The starting design is a nanobody modelled against a Sphingomonadaceae enzyme of the catechol 2,3-dioxygenase-like lactoylglutathione lyase family. All structures and binding changes here are computed, with none measured in the lab.

Target: MALKVTDKSVDIGIVTTNEAAMRGFYEQLLGLPEVGEVPIGDTGRIVKLQCGGSIIKLFVLAEPPQRDSGSAHYLAATGLRYFTIPVGNLRESIDICRAAGVVIVNDVVEPRPGLLAALIADPDGNTVELMETA

Starting nanobody: QVQLQESGGGSVQAGGSLKLSCAASGRTYSVNAMGWFRQAPGQDREFVATINVFGKTIYADSVKGRFTISRDNAKNTGYLQMNSLKPEDTAVYYCAATSIFITTNIEDYEYWGQGTQVTVSS

Predicted starting complex, target first:
């Protein structure tokens, strides 16, 4: 039996103990507005940030987990290593990120005509690709 | 709102070290830059150092190389390690916070602690 998928997009869950910096990055610097918060018992709470048709869910833990994902380069391990946000203002966005002190993993490149891409790191070291089709 | 509480002040001989702490409470995820300012008797409050949530730092020229600012975002706490202290460093040190990502301008800082005294004797 196949899933009956009901949305054109998927949501991304990011577990963190670093709420101040992560909201500074996603909500305030990248401008993704909060659309809700959901308590999850004693485990913590989810801050929901709207990103186009998707929700970025910051799962803010009440207690530090036993393990940390680390901040290694996104190609240093297998797994879910990055996600992409399509944007209309890539070069400007990267300049603003750089000025604020965000780590630029890869500066703007044009891998194919009409496609621009760059990689930035959030405060927990997760890789976020920004991509623009001209 | 955000409340800021300094600690770690005191008296030390010239050449000594102190570490100041600033604990933030309340709506702390709206704090992007945490900074330190100081005020000596009869002087205006002056910028010392600032650090933002991404780790970017700016120091006043008078403290570069001697002071190190840091923060623990998980604990909502900032720190100022002060080494090679001089009598000229004697002042009340104020922790401050702002929603601006980084700034040295005192008028940009929205929240302030009550200050902690640092005294450096010759």
């Amino acid at each position: 039996m196949a899933l009956k998928v009901t949305d054109k997009s998927v949501d991304i869950g990011i577990v963190t103990t670093n709420e101040a910096a992560m909201r500074g990055f996603y909500e305030q610097l990248l401008g993704l507005p909060e659309v809700g918060e959901v308590p999850i018992g004693d485990t913590g709470r989810i801050v929901k940030l709207q990103c186009g048709g998707s929700i970025i869910k910051l799962f803010v833990l009440a207690e530090p987990p036993q393990r940390d994902s680390g901040s290694a380069h996104y190609l240093a391990a297998t797994g879910l290593r990055y996600f992409t946000i399509p944007v209309g203002n890539l070069r400007e966005s990267i300049d603003i990120c750089r000025a604020a002190g965000v780590v630029i993993v890869n500066d703007v490149v044009e891998p194919r005509p009409g496609l621009l891409a760059a990689l930035i790191a959030d405060p927990d070291g997760n890789t976020v690709e920004l991509m623009e089709t001209a | 709102q955000v409340q800021l509480q300094e600690s770690g002040g005191g008296s030390v001989q010239a050449g000594g070290s102190l570490k100041l702490s600033c604990a933030a409470s309340g709506r702390t995820y709206s704090v992007n830059a945490m900074g330190w300012f100081r005020q000596a008797p009869g002087q205006d409050r002056e910028f010392v150092a600032t650090i933002n949530v991404f780790g970017k730092t700016i120091y006043a020229d008078s403290v570069k190389g001697r002071f190190t600012i840091s923060r623990d975002n998980a604990k909502n706490t900032g720190y100022l390690q002060m080494n090679s202290l001089k009598p000229e460093d004697t002042a009340v040190y104020y922790c401050a916070a702002t929603s601006i990502f980084i700034t040295t301008n005192i008028e940009d800082y929205e929240y302030w602690g009550q200050g902690t005294q640092v005294t450096v004797s010759s």

Numbering runs sequentially along each chain, without an antibody scheme. The binder sits on a largely helical patch. In CDR1, Tyr29 lies against target Arg23, and both its backbone and Asn32 hydrogen-bond to target Gln28. In CDR2, Phe54 nestles among target Gly24, Phe25, Leu29, Ala100, Val102 and Pro123, while Val53 meets target Ala21. Binder Asn52 and Lys56 hydrogen-bond to the target backbone at Ala100 and Ala99, respectively. CDR3's Phe101 covers target Gln28, Leu29 and Ala100.

Every substitution is made in the running best binder, initially this design.

True or false: with Tyr29→Ile, Asn52→Asp and Phe54→Arg, predicted binding falls below the running best.

Prediction: True, far below. No reliable binding position emerges. Putting charges in place of a backbone-bonding amide and a ring in nonpolar surroundings is plausibly costly, though the three effects cannot be separated.

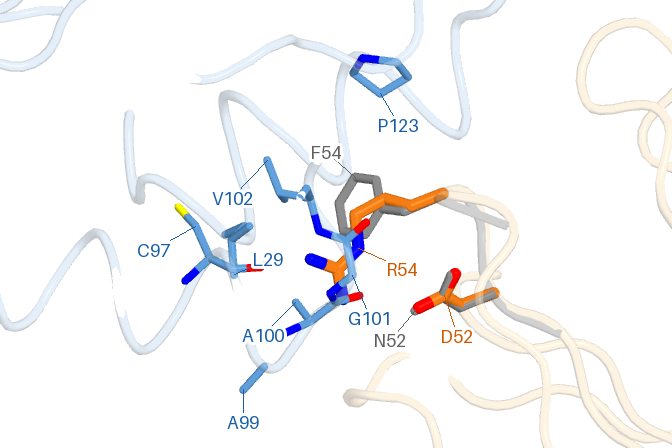
Phe54→Arg and Asn52→Asp overlaid on the earlier pose near target Leu29, Ala100 and Pro123, with old side chains gray, new ones orange and target residues blue. These views use one predicted model apiece and draw its polar contacts as dashes; only those that persist from model to model count as bonds in the text.

Does Tyr29→Leu improve predicted recognition of the target?

Prediction: Yes, recognition improves. Leucine trades target Arg23 for Glu19 and Ala20 while keeping the backbone bond to Gln28. Its smaller nonpolar side chain may fit this helix more closely. This variant becomes the running best.

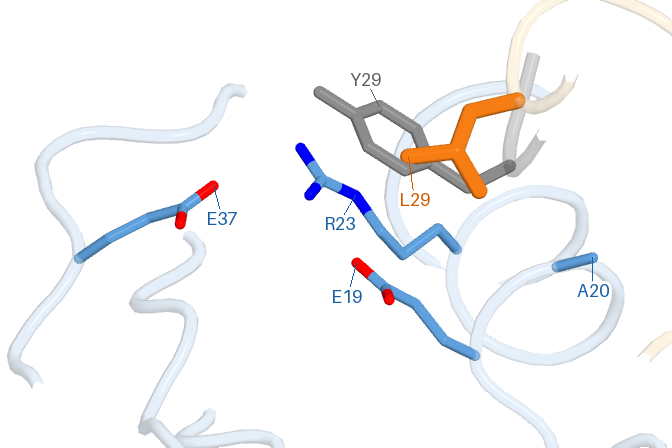
Tyr29→Leu beside target Glu19, Ala20 and Arg23.

I need a binder at least as good as the running best. Is Leu29→Tyr with Ser30→Ile expected to clear that bar?

Prediction: No, it falls short. Tyrosine reaches target Glu19 and Arg23 but loses Ala20 and the backbone bond to Gln28. Position 30, previously without a steady contact, only grazes target Gln28, apparently too little to compensate.

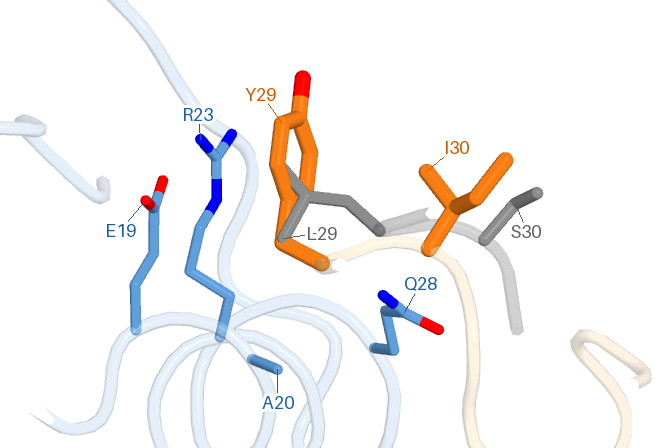
Leu29→Tyr and Ser30→Ile near target Glu19, Ala20, Arg23 and Gln28.

True or false: Asn32→Leu weakens predicted binding.

Prediction: True, and greatly. The variant has no dependable pose. Leucine's side chain cannot make asparagine's hydrogen bond to target Gln28, which may matter in this setting.

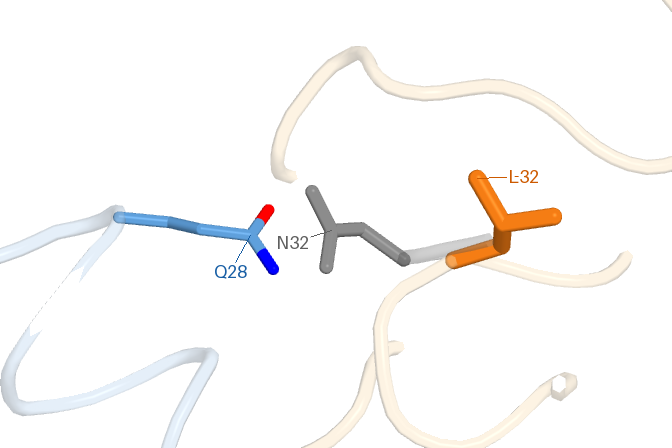
Asn32→Leu overlaid on the earlier pose beside target Gln28.

Do Ser30→Arg and Ile102→Thr improve predicted recognition?

Prediction: Yes, it improves. Arginine's long polar side chain gives position 30 a hydrogen bond to target Gln28. In CDR3, threonine turns a glancing contact with target Ala99 into a hydrogen bond to its backbone. Either or both could explain the gain, and both are carried forward.

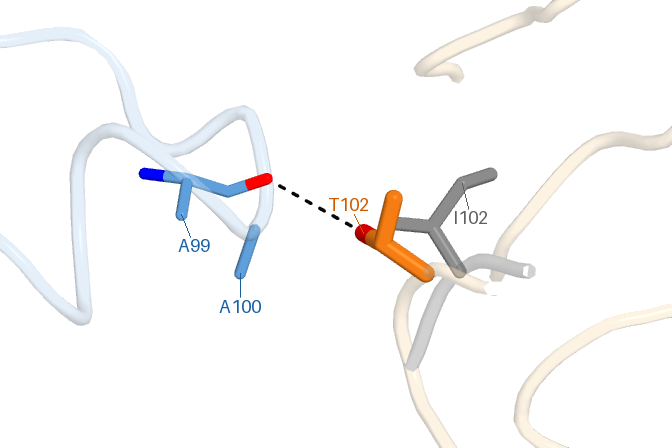
Ile102→Thr beside target Ala99 and Ala100.

Is the variant with Arg30→Ser, Asn32→Leu and Asn105→Asp expected to at least match the running best?

Prediction: No, it falls far short, with no convincing placement. Both CDR1 side chains that bonded to target Gln28 are replaced, a plausible cause. Asn105 in CDR3 had no steady contact, and its share is unknown.

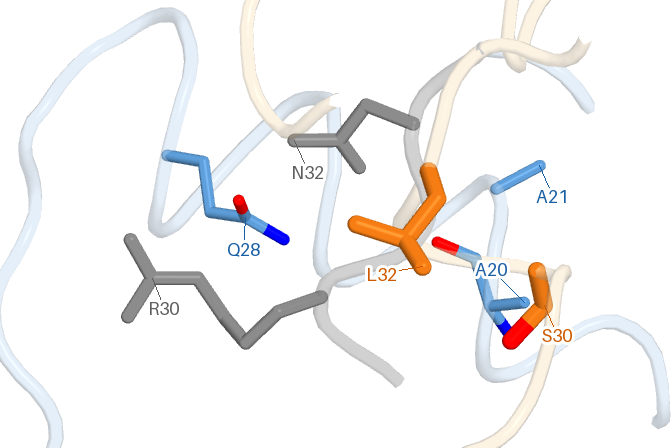
Asn32→Leu and Arg30→Ser overlaid on the earlier pose near target Ala20, Ala21 and Gln28.

True or false: Leu29→Ile with Phe101→Val weakens predicted binding.

Prediction: True, severely. The complex becomes uncertain. Isoleucine branches nearer the backbone, which may spoil the fit against target Glu19 and Ala20. Valine is probably too short to replace the ring across target Gly24, Gln28 and Leu29.

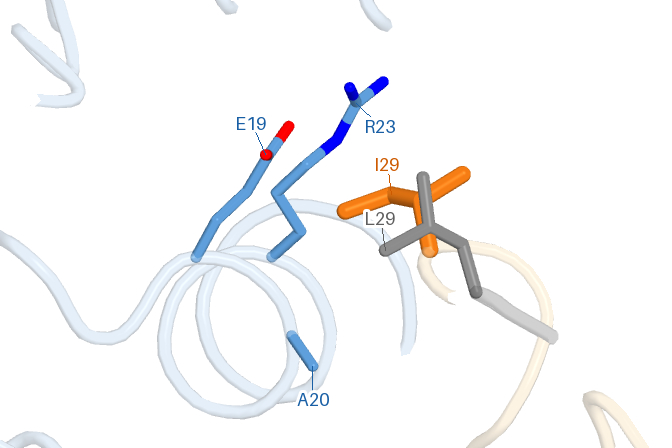
Leu29→Ile near target Glu19, Ala20 and Arg23.

Do Leu29→Tyr, Phe54→Met and Lys56→Gln improve predicted recognition?

Prediction: No, it worsens sharply, and no clear pose remains. The earlier leucine gain is reversed, and a flexible chain replaces the central ring. Lysine's bond to the target's Ala99 backbone and contact with Gly101 are also at stake. Any of these could contribute.

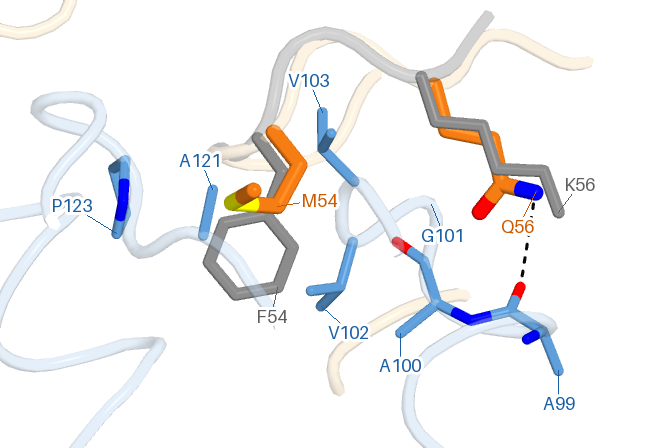
Phe54→Met and Lys56→Gln near target Ala99, Ala100, Gly101, Val102 and Pro123.

I need to equal or beat the running best. Are Asn32→Asp, Phe54→Leu and Thr102→Asn expected to do so?

Prediction: No, they miss widely, without a trustworthy pose. Leucine is nonpolar but lacks phenylalanine's broad face. The other substitutions alter the hydrogen-bond partners of target Gln28 and Ala99, so the cause remains open.

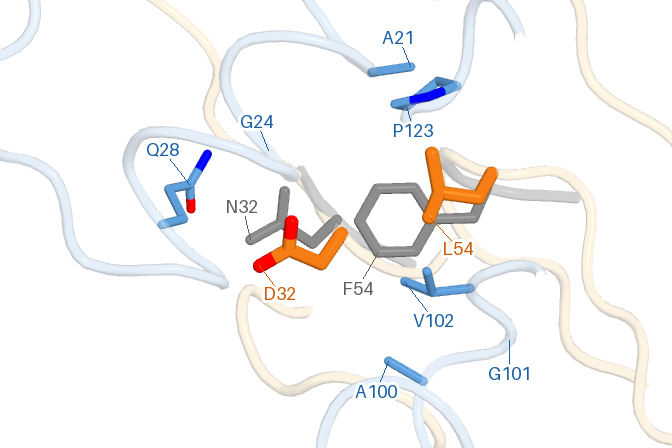
Phe54→Leu and Asn32→Asp overlaid on the earlier pose near target Gly24, Gln28, Ala100 and Pro123.

True or false: Asn32→Leu alone, now with Arg30 and Thr102 present, weakens predicted binding.

Prediction: True, again greatly. The binder finds no reliable position. Arg30, although also a partner for target Gln28, apparently cannot cover for the asparagine.

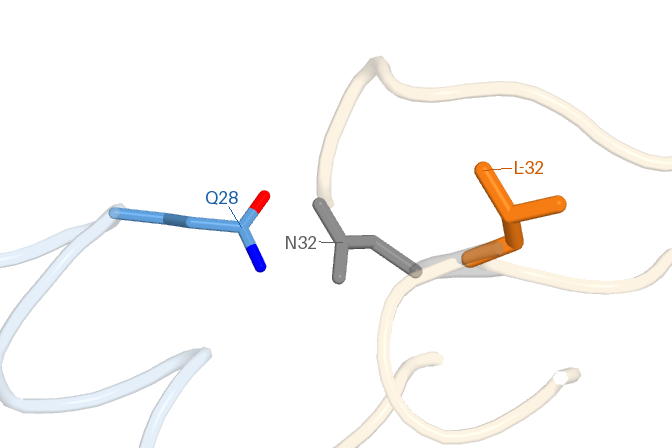
Asn32→Leu superimposed on the earlier pose next to target Gln28.

Do Arg30→Glu, Val53→Tyr and Phe54→Asp improve predicted recognition?

Prediction: No, it is far worse, and the placement is unresolved. The charge facing target Gln28 is reversed, a bulky ring replaces valine at target Ala21, and a carboxylate replaces the ring that filled a nonpolar site. Each is a plausible liability.

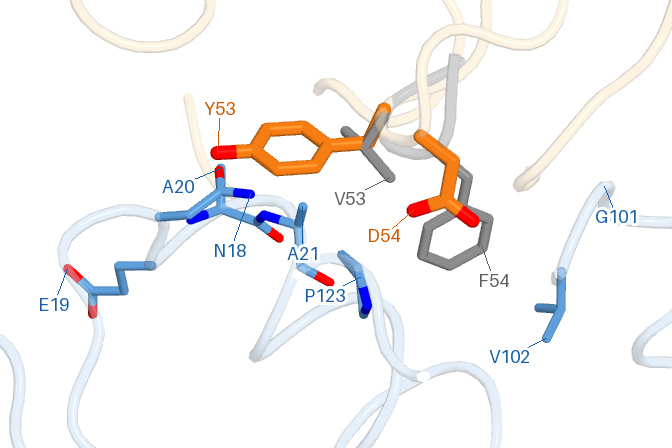
Phe54→Asp and Val53→Tyr overlaid on the earlier pose near target Ala20, Ala21, Val102 and Pro123.

I need a binder no weaker than the running best. Is the variant with Asn32→Leu, Ala33→Leu and Thr103→Ser expected to qualify?

Prediction: Yes, and it surpasses it. Leu32 rests against target Gln28 in place of the hydrogen bond. Binder Val53 gains target Ala20 and binder Phe101 gains target Ala100, although Thr102 loses its bond to the target backbone.

Since Leu32 alone fared badly in the same background, one or both companions must matter. Neither position 33 in CDR1 nor 103 in CDR3 steadily touches the target, before or after, so they may act by reshaping the loops. All three substitutions are kept.

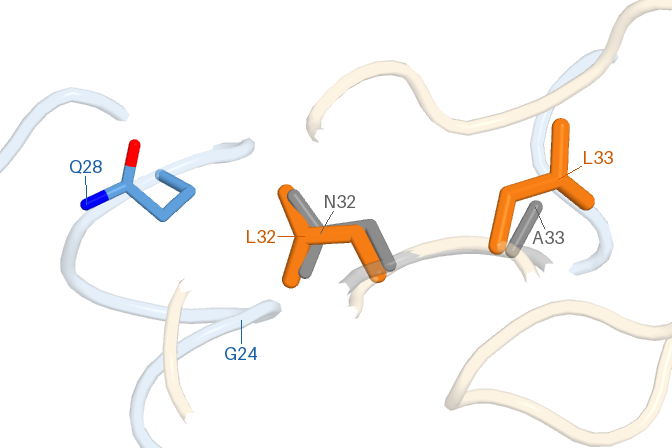
Asn32→Leu and Ala33→Leu near target Gly24 and Gln28.

True or false: Leu32→Asp, Val53→Ile and Thr102→Ile together weaken predicted binding.

Prediction: True, by a large margin, leaving no credible pose. Aspartate puts a charge where leucine lay on target Gln28, and the larger Ile53 may crowd target Ala20 and Ala21. Thr102 only brushed target Ala99 and Ala100, so contacts say little about its part.

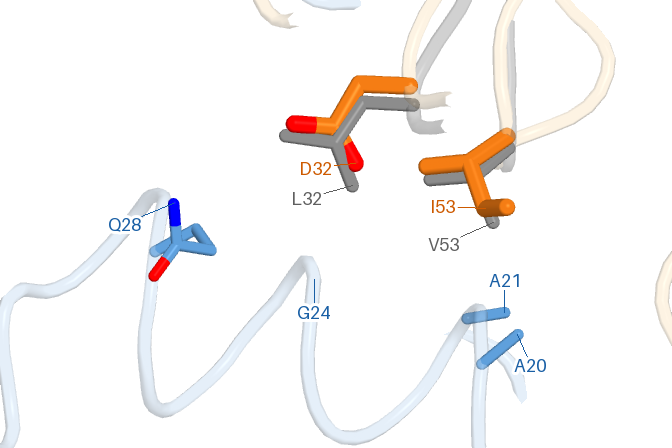
Val53→Ile and Leu32→Asp near target Ala20, Ala21, Gly24 and Gln28.

Does Leu29→Trp improve predicted recognition?

Prediction: No, it worsens greatly. Leucine by now touches target Glu19, Ala20 and Arg23, whereas tryptophan keeps only Ala20. Binder Val53 and framework Asn73 both lose target Ala20, though binder Lys56 gains target Ala100. The large ring seems to push its neighbors off the helix.

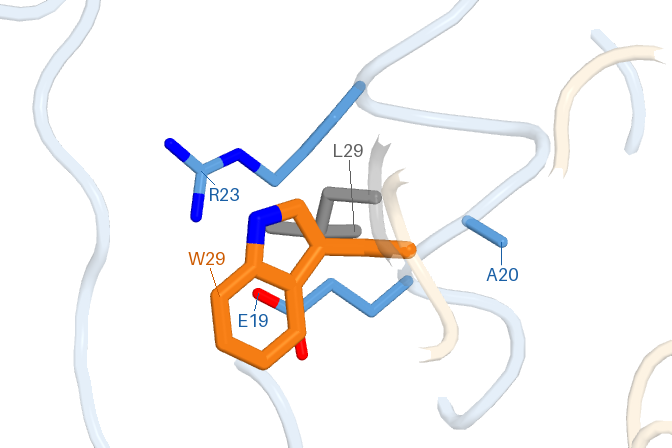
Leu29→Trp beside target Glu19, Ala20 and Arg23.

Is the variant with Leu29→Val, Asn52→Gly and Phe54→Tyr expected to be at least as good as the running best?

Prediction: No, it falls far short and cannot be placed reliably. Valine shortens position 29's reach, glycine removes the side chain bonding to target Ala100, and tyrosine adds a hydroxyl in nonpolar surroundings. No single cause is isolated.

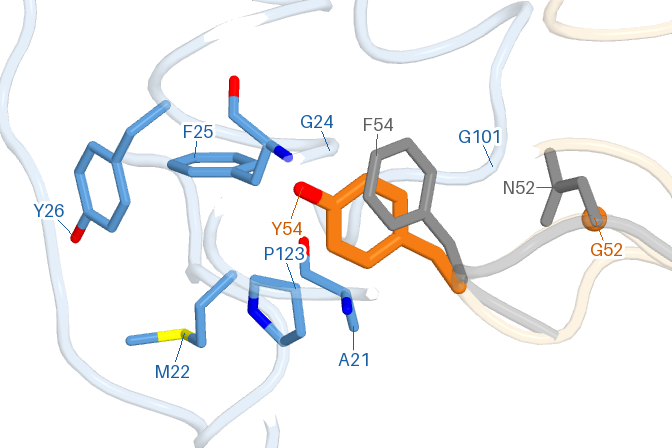
Phe54→Tyr and Asn52→Gly overlaid on the earlier pose near target Gly24, Phe25 and Pro123.

True or false: Tyr109→Phe weakens predicted binding.

Prediction: False; it binds about as well. This CDR3 position has no steady target contact with or without its hydroxyl. The running best stays.

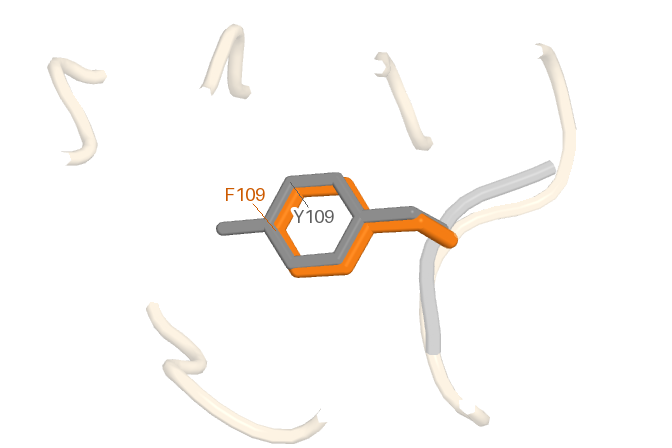
Tyr109→Phe, with no target residue close enough to draw.

Do Ser99→Thr and Tyr109→Phe improve predicted recognition?

Prediction: No; recognition is essentially unaffected. Neither CDR3 position steadily contacts the target before or after, which probably explains the tolerance. Neither substitution is kept.

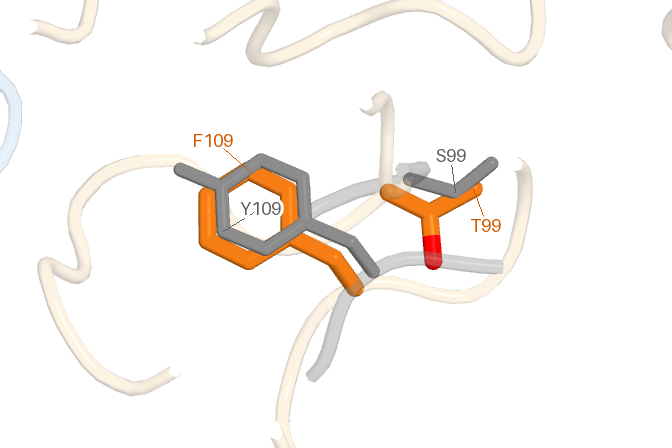
Ser99→Thr and Tyr109→Phe, with no target residue within drawing range.

The best design overall carries Tyr29→Leu, Ser30→Arg, Asn32→Leu, Ala33→Leu, Ile102→Thr and Thr103→Ser. It is predicted to bind far better than the start, with moderate confidence in its interface.

Final nanobody: QVQLQESGGGSVQAGGSLKLSCAASGRTLRVLLMGWFRQAPGQDREFVATINVFGKTIYADSVKGRFTISRDNAKNTGYLQMNSLKPEDTAVYYCAATSIFTSTNIEDYEYWGQGTQVTVSS

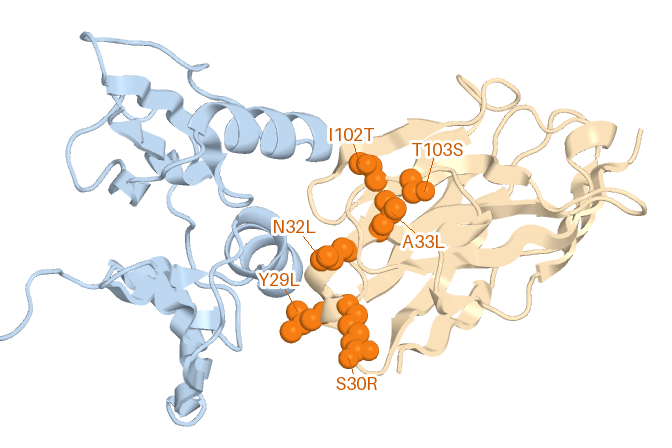
The final complex, with the target pale blue, the binder pale orange and side chains differing from the start as orange spheres.

The predictions favor a mostly nonpolar binding face edged with hydrogen bonds. Binder Phe54 fills the site around target Phe25, Leu29, Val102 and Pro123, and binder Phe101 spans target Gly24, Gln28, Leu29 and Ala100. Compact Val53 meets the target's alanines, while binder Asn52 and Lys56 bond to the target backbone. Every variant replacing any of these fared much worse, though always alongside other substitutions.

At binder position 29, the predictions favor leucine over tyrosine or tryptophan against target Glu19, Ala20 and Arg23. Facing target Gln28, position 32 suits asparagine, or better, leucine accompanied by Leu33 and Ser103. Binder Arg30 and Thr102 helped as a pair, although their hydrogen bonds are not evident in the final interface. The predictions argue against bulky rings at binder position 29, Leu32 on its own, and probably any charge in place of Phe54.